The starting design is a helical minibinder of 74 residues, modelled against immunity protein 51 of a polymorphic toxin system from Actinomycetes. It lays its third helix across the target's strands and neighbouring loops, while its second helix touches the edge of the site. All structures and binding effects described here are inferred by computation, not observed in an experiment.

Target sequence: MVTEADFAAFTAVSLVQGSTSNSVIFSPGGSTDRHTLGVFAEAGLEGGGYDWQGAVHALALDRDEDLPNRFRFDSEAGMFCAYGTDLAALHAVAGLVEELIADEALLRASLVKAGEKDLLD

Starting design: NNLTPAERRERERNERTKKVLAAVAEEIKRLSPKFRKGAEEFERKLENGELDSDELAKYAKYFKKVMAEIEKEQ

Computed backbone of the complex, before any changes:
């Protein structure tokens, strides 16, 4: 069973537990992810919260087509956000963000897939 | 109006939180063009009454991370 303690190891992503739902948030452009800005720029993107949402959505579909049914996005220009009541799903989403930060080739491939699936903007 | 004592305390806490976060948003806008848009989105929601307790918790954590990043860049 996934608990809030399982989110402590993430470096860029934070869990916020609310009264009606939980959120996974990430503020692009900080020290943990700024090396990825070049990858977004190659795709003509700024690398904001909506762009990260598209990349994560595409990767989620490739890994587990049911995963996007277990949470909702609520991203903004300055904040990636996924929310819901299913902590295991949110933990999986947090893990995908961390993978994309760590693997520029995976991020590049995911942005291509996101464009093909119309998941950007 | 017809709030319970607990509901009144929560509303008062939320109003205090809104004031603190508004001050932080102003600091972010002064200090960082990079994070300005996030602060501006908070301000839009504040003006439109779109910030409940869960949204405030998100922005509190978000602004804490953003301020830490700005401090690293100073």
């Amino acid at each position: 069973m996934v608990t809030e303690a399982d989110f402590a190891a993430f470096t860029a992503v934070s869990l916020v537990q609310g009264s009606t739902s939980n959120s996974v948030i990430f503020s692009p452009g900080g020290s943990t992810d700024r090396h990825t800005l070049g990858v977004f720029a190659e795709a003509g993107l700024e690398g904001g919260g909506y762009d990260w949402q598209g990349a994560v959505h595409a990767l989620a579909l490739d890994r587990d087509e049911d995963l996007p049914n277990r949470f909702r996005f609520d991203s903004e220009a300055g904040m990636f956000c996924a929310y819901g009541t299913d902590l295991a799903a949110l933990h999986a989403v947090a893990g995908l963000v961390e993978e994309l930060i760590a693997d520029e080739a995976l991020l590049r491939a995911s942005l291509v897939k996101a464009g093909e699936k119309d998941l950007l903007d | 109006n017809n709030l319970t004592p607990a509901e009144r305390r929560e509303r008062e806490r939320n109003e205090r939180t809104k004031k603190v976060l508004a001050a932080v948003a102003e600091e972010i806008k002064r200090l960082s063009p990079k994070f300005r848009k996030g602060a501006e989105e908070f301000e839009r929601k504040l003006e439109n009454g779109e910030l409940d307790s869960d949204e405030l918790a998100k922005y509190a954590k978000y602004f804490k991370k953003v301020m830490a990043e700005i401090e690293k860049e100073q």

On the binder's third helix, D54 meets the target loop around S19, K58 and K61 lie over the strands, Y59 and Y62 rest against target M79, and E69 reaches target S31. Each trial is compared with the parent, the best design up to that point.

## Trial 1: Asparagine at 62

What does Y62N do to the interface? It is predicted to weaken binding. The tyrosine lies against target S27, G78 and M79 and hydrogen-bonds to the G78 backbone, whereas the smaller asparagine touches only M79. Binder K34 also loses its hold on target G29, so the cost may not arise at position 62 alone.

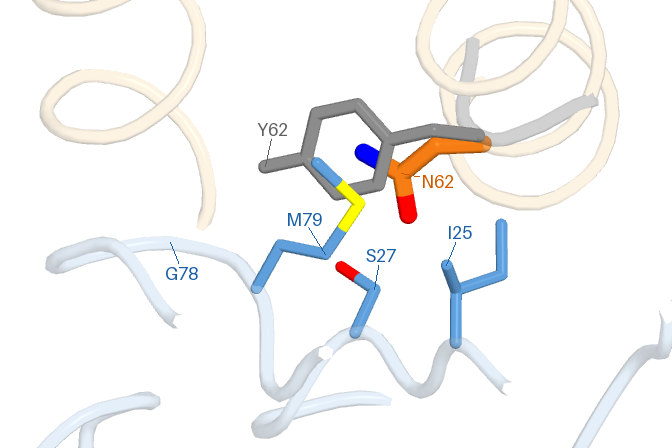
Y62N near target S27, G78 and M79, with the old side chain in gray, the new one in orange and target residues in blue. These views use one predicted model apiece and draw its polar contacts as dashes; some don't hold up in repeat predictions, and the text doesn't count them.

## Trial 2: Positions 69 and 73

How do E69K and E73L fare together? The pair is predicted to destabilize the complex severely, and the variant cannot be placed reliably on the target. In the parent, E69 hydrogen-bonds to the side chain and backbone of target S31, while E73 only grazes target R34. Lysine cannot accept those bonds, a plausible cause, but the substitutions are not tested separately.

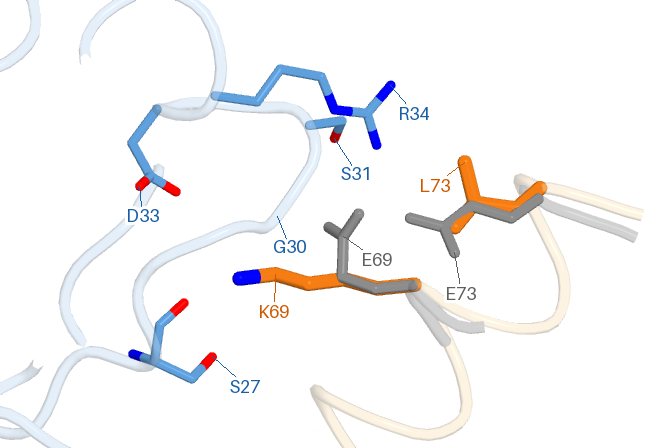
E69K and E73L, laid onto the parent's pose, near target G30, S31 and R34.

## Trial 3: Lysine at 41

Does the charge reversal E41K matter? Predicted binding is essentially unchanged. Binder E41 sits against the like-charged target E76. Lysine removes that pairing and keeps the contact but forms no salt bridge, and the parent stays.

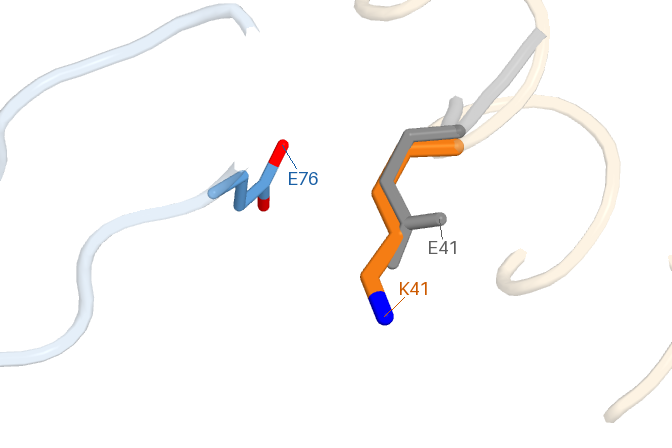
E41K beside target E76.

## Trial 4: Positions 59 and 72

What follows from combining Y59N and K72Y? Binding is predicted to weaken sharply, with no trustworthy bound arrangement. The parent's Y59 hydrogen-bonds to target E76 and leans on M79, while K72 merely brushes target S31. Losing the ring at 59 seems the likelier problem, though either substitution could contribute.

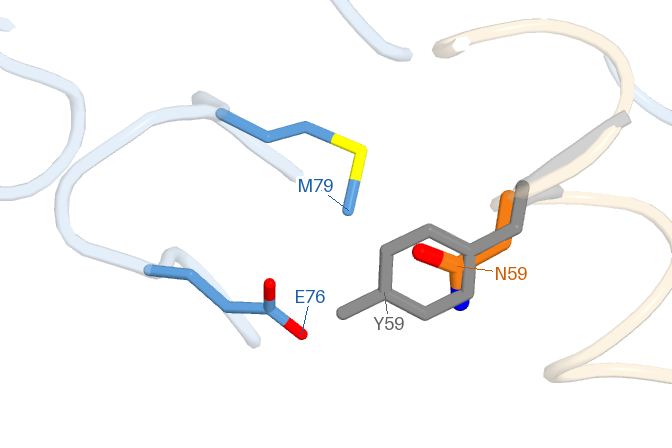
Y59N beside target E76 and M79.

## Trial 5: Glutamate at 54

What is the effect of lengthening an acid with D54E? It is predicted to destabilize the complex. Aspartate hydrogen-bonds to the backbone and side chains of target S19 and T20. Glutamate keeps these bonds and even adds one to S21, so the contacts offer no clear explanation. Its longer, more flexible side chain may cost more to hold in place.

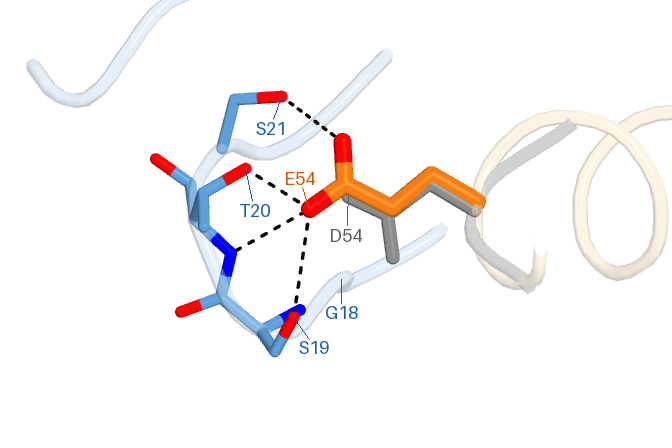
D54E at the target loop from G18 to S21.

## Trial 6: Leucine at 35

How does the second helix respond to F35L? Predicted stability stays about level. Leucine rests against target G29 as phenylalanine does, although neighbouring binder K34 loses its contacts there. The aromatic ring appears dispensable, and the parent is unchanged.

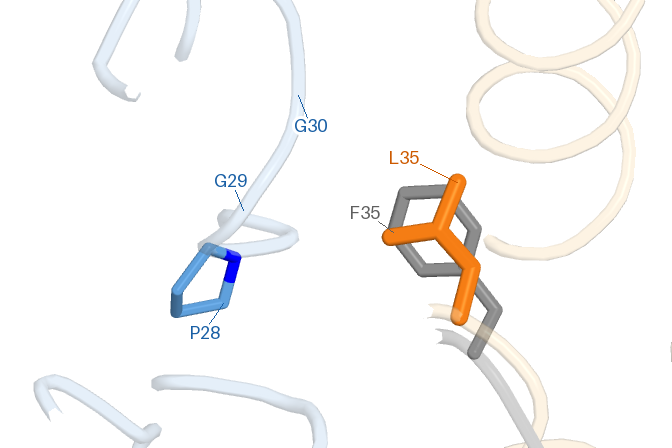
F35L beside target P28, G29 and G30.

## Trial 7: Arginine at 55

What does the charge reversal E55R bring? It is predicted to strengthen binding. Binder E55 lies close to the acidic target residues D74 and E76, and arginine replaces that likely repulsion with a salt bridge to D74. This new pairing, absent in the reversal at 41, may explain the difference. E55R is carried forward.

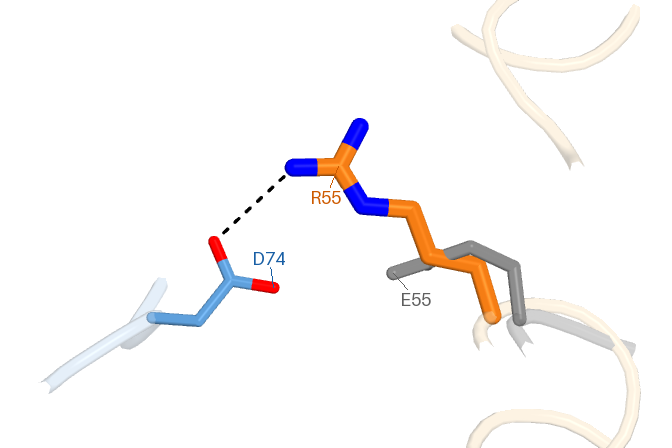
E55R beside target D74.

## Trial 8: Arginine at 58

Does K58R, one positive residue for another, make a difference? It is predicted to stabilize the complex. In this parent, lysine touches target S23 and C81 and forms a salt bridge with D74. Arginine keeps all of this, hydrogen-bonds to S23 and spreads onto I25 and Y83, probably because its broad, flat tip suits the strand surface. Binder D54 also gains hydrogen bonds to target S21. K58R joins the parent.

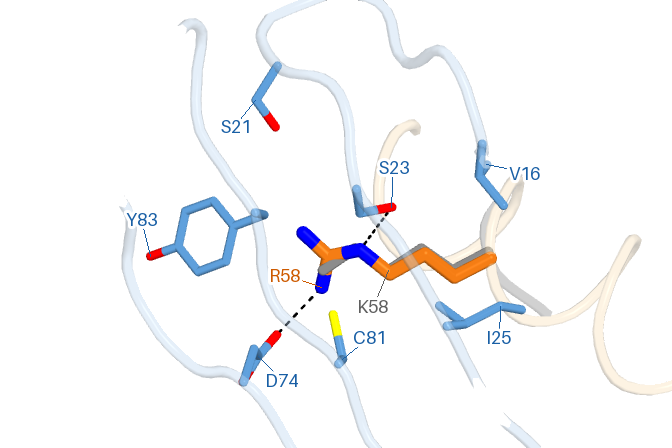
K58R among target S23, I25, D74, C81 and Y83.

## Trial 9: Positions 35 and 71

What happens with F35Y and E71K together? They are predicted to strengthen binding. Tyrosine trades phenylalanine's contact with target G29 for a faint touch along S27 to G30, and position 71 has no lasting target contact before or after. The contacts do not explain the gain, and neither substitution can be credited alone. Both are carried forward.

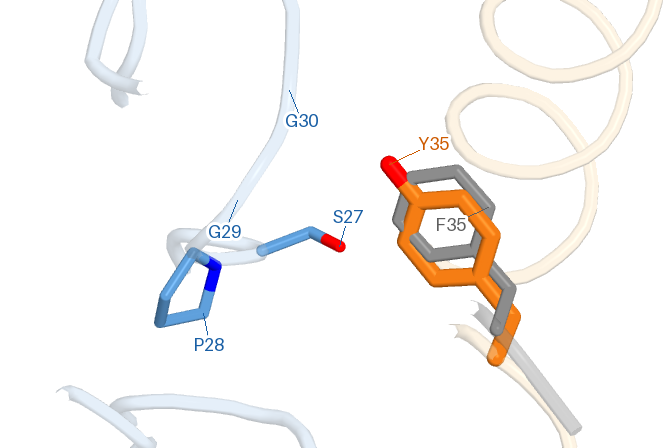
F35Y beside the target loop from S27 to G30.

## Trial 10: Serine at 54

How does the smaller side chain of D54S perform? A large destabilization of the complex is predicted. Aspartate now hydrogen-bonds to target S19, T20 and S21, through both backbone and side chains, while serine only skims S21. A short, neutral hydroxyl apparently cannot replace a carboxylate that draws on the whole loop.

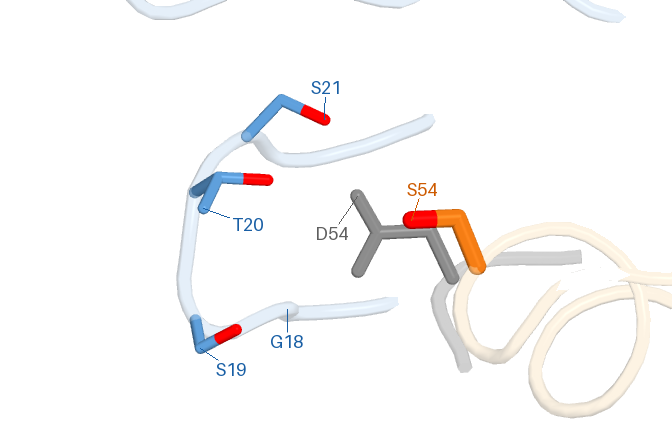
D54S at target G18, S19, T20 and S21.

## Trial 11: Phenylalanine at 61

What comes of placing a ring over the strands with K61F? Binding is predicted to weaken. Phenylalanine covers target S14, V16 and I25, which lysine already does. Meanwhile binder K45 loses its salt bridge to target E76, and binder K65 its hydrogen bond to target S14. Some other contacts form, but the ring may unsettle the fit without reaching new partners.

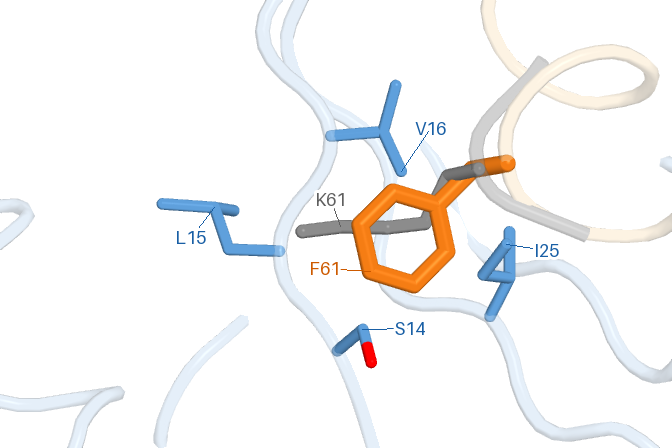
K61F over target S14, L15, V16 and I25.

## Trial 12: Asparagine at 62 again

How does Y62N behave in the current parent? This time it is predicted to leave binding about the same. Asparagine again gives up target G78 and keeps M79, but now also hydrogen-bonds to S27. That bond, or the substitutions adopted since, may offset the missing ring. Tyrosine stays.

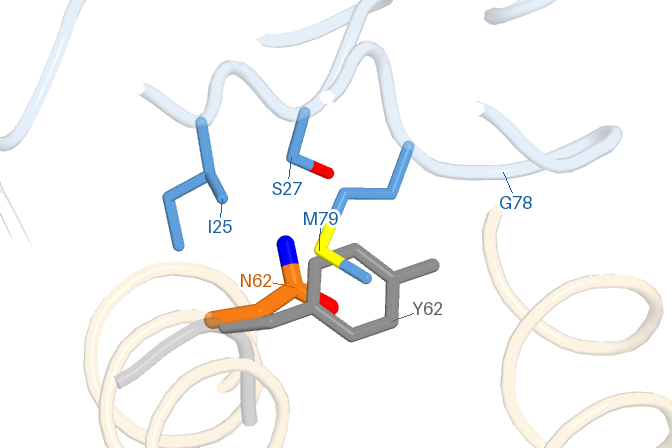
Y62N near target I25, S27, G78 and M79.

## Trial 13: Tryptophan at 62

And what about a larger ring, Y62W? The predicted stability hardly moves. Tryptophan keeps the contacts with target S27 and M79 and the bond to the G78 backbone, and adds a hydrogen bond to S27. The site seems to tolerate extra bulk without rewarding it, so the parent stands.

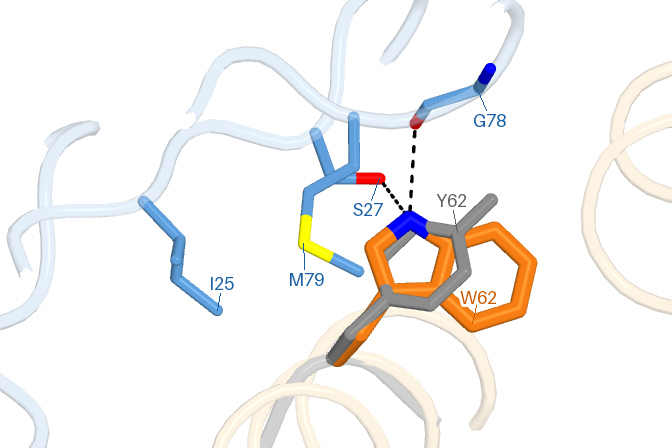
Y62W near target I25, S27, G78 and M79.

## Trial 14: Glutamine at 69

Does swapping an acid for its amide in E69Q matter? It is predicted to destabilize the complex. Glutamine still touches target G30, but the hydrogen bonds to S31 disappear. The two side chains are nearly the same size, which suggests that the charged carboxylate is what holds this loop.

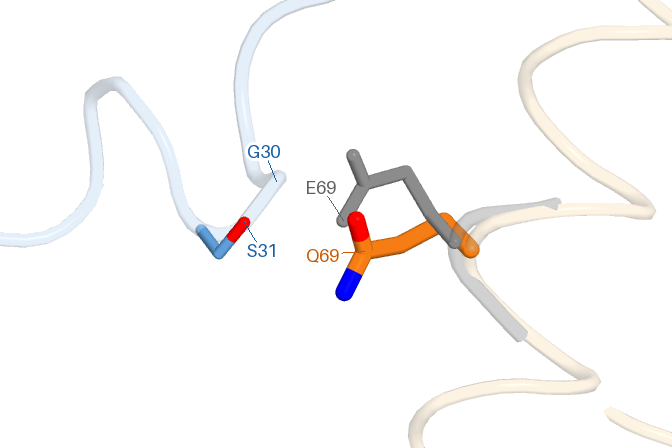
E69Q beside target G30 and S31.

## Trial 15: Tyrosine at 54

What does the aromatic substitution D54Y do? It is predicted to weaken binding greatly. Tyrosine abandons the hydrogen bonds to target S19, T20 and S21 and forms new ones with N22 and S23. Binder R55 also loses its salt bridge to target D74, and binder R58 its contact with target Y83. The ring probably disturbs both the loop and the nearby arginines.

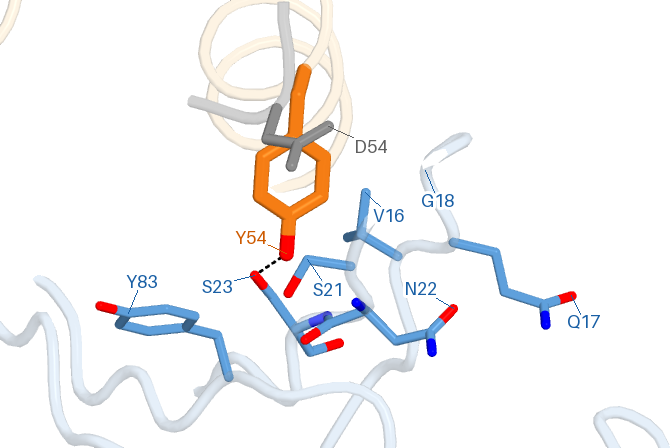
D54Y near target G18, S21, N22, S23 and Y83.

## Trial 16: Positions 54 and 58

How does the pairing of D54E and R58Q turn out? The complex is predicted to be far less stable. Glutamate keeps the bonds to target S19 and T20 but lacks those to S21. Glutamine retains S23 and I25 and reaches V16 and M79, yet loses C81, Y83 and the D74 salt bridge. New contacts from binder R55 evidently do not compensate. D54E alone is unfavourable in an earlier parent, so the loss cannot be assigned wholly to R58Q.

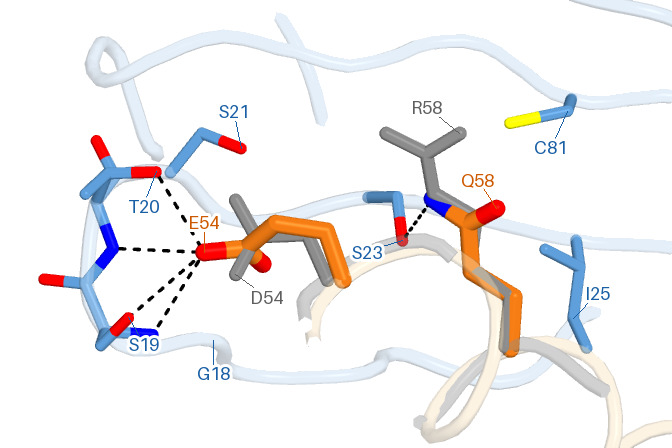
D54E and R58Q near the target loop from G18 to S21, along with S23, I25 and C81.

## Trial 17: Glutamate at 72

What is the result of the charge reversal K72E? No appreciable change in binding is predicted. Lysine's hydrogen bond to target S31 goes, and glutamate finds no regular partner. That bond, near the end of the helix, seems to contribute little. The parent is kept.

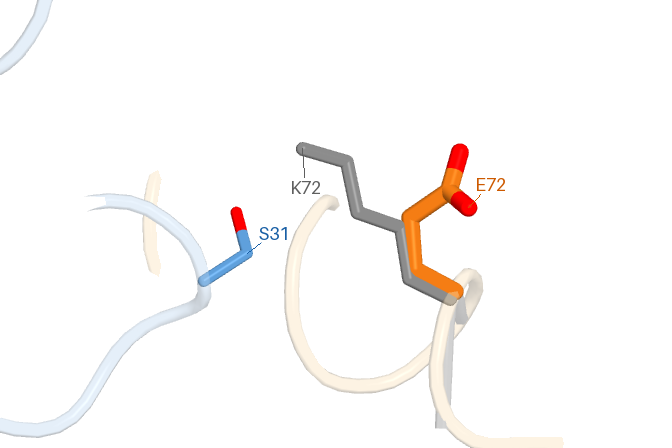
K72E near target S31.

## Trial 18: Tyrosine at 41

How does E41Y affect the second helix's contact? It is predicted to weaken binding. Tyrosine rests against target E76 as glutamate does, and removes the like-charge pairing, so the contacts leave this result unexplained. As with lysine here, removing the acid brings no benefit.

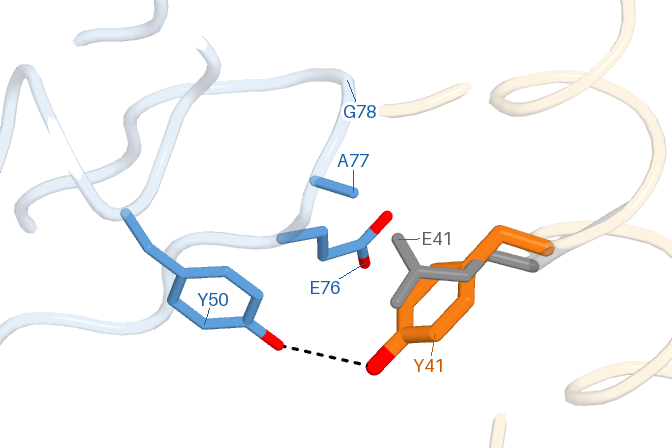
E41Y near target Y50, E76, A77 and G78.

## Trial 19: Positions 65 and 73

What do K65R and E73Q do in combination? Predicted binding remains much as it is. Arginine keeps lysine's hydrogen bonds to target S14 and the A12 backbone, settles against A12 and adds a bond to the T11 backbone. Glutamine at 73 comes just within reach of target R34. The added contacts bring no net gain, and neither substitution is adopted.

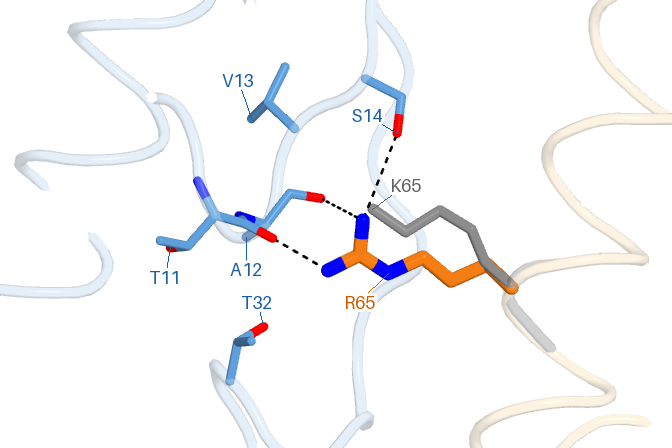
K65R near target T11, A12, V13 and S14.

## The resulting design

The best design overall comes from trial 9 and carries F35Y, E55R, K58R and E71K. It is predicted to bind far more strongly than the starting design, with a confidently modelled interface.

Final design: NNLTPAERRERERNERTKKVLAAVAEEIKRLSPKYRKGAEEFERKLENGELDSDRLARYAKYFKKVMAEIKKEQ

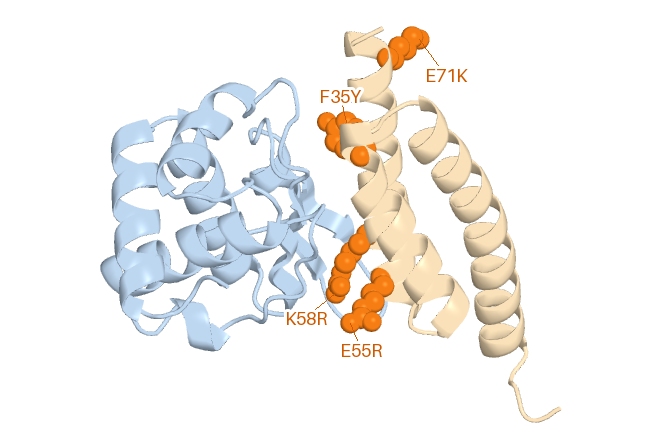
The whole final complex, with the target in pale blue, the binder in pale orange and the side chains that differ from the start as orange spheres.

## What this target wants

The predictions favor a helix held by an acid at each end of its contact surface. Aspartate at binder position 54 suits the target loop from S19 to S21, where longer, smaller and aromatic replacements all do worse. Glutamate at 69 engages target S31, a role its amide does not fill.

Between them, the predictions favor arginines at binder 55 and 58. Both pair with target D74, and R58 also covers the strand surface at S23, I25, C81 and Y83. Lysine is preferred to phenylalanine at 61. Tyrosine at 59, against target E76 and M79, is worth keeping, though it is only tested alongside another change.

Binder positions 35, 62, 65, 72 and 73 appear more forgiving, although asparagine at 62 is tolerated in only one of the parents tested. The things to avoid are replacing either anchoring acid, leaving an acid at 55 and putting the rings tried here at 41 or 61. Extra contacts alone are an unreliable guide to stronger predicted binding.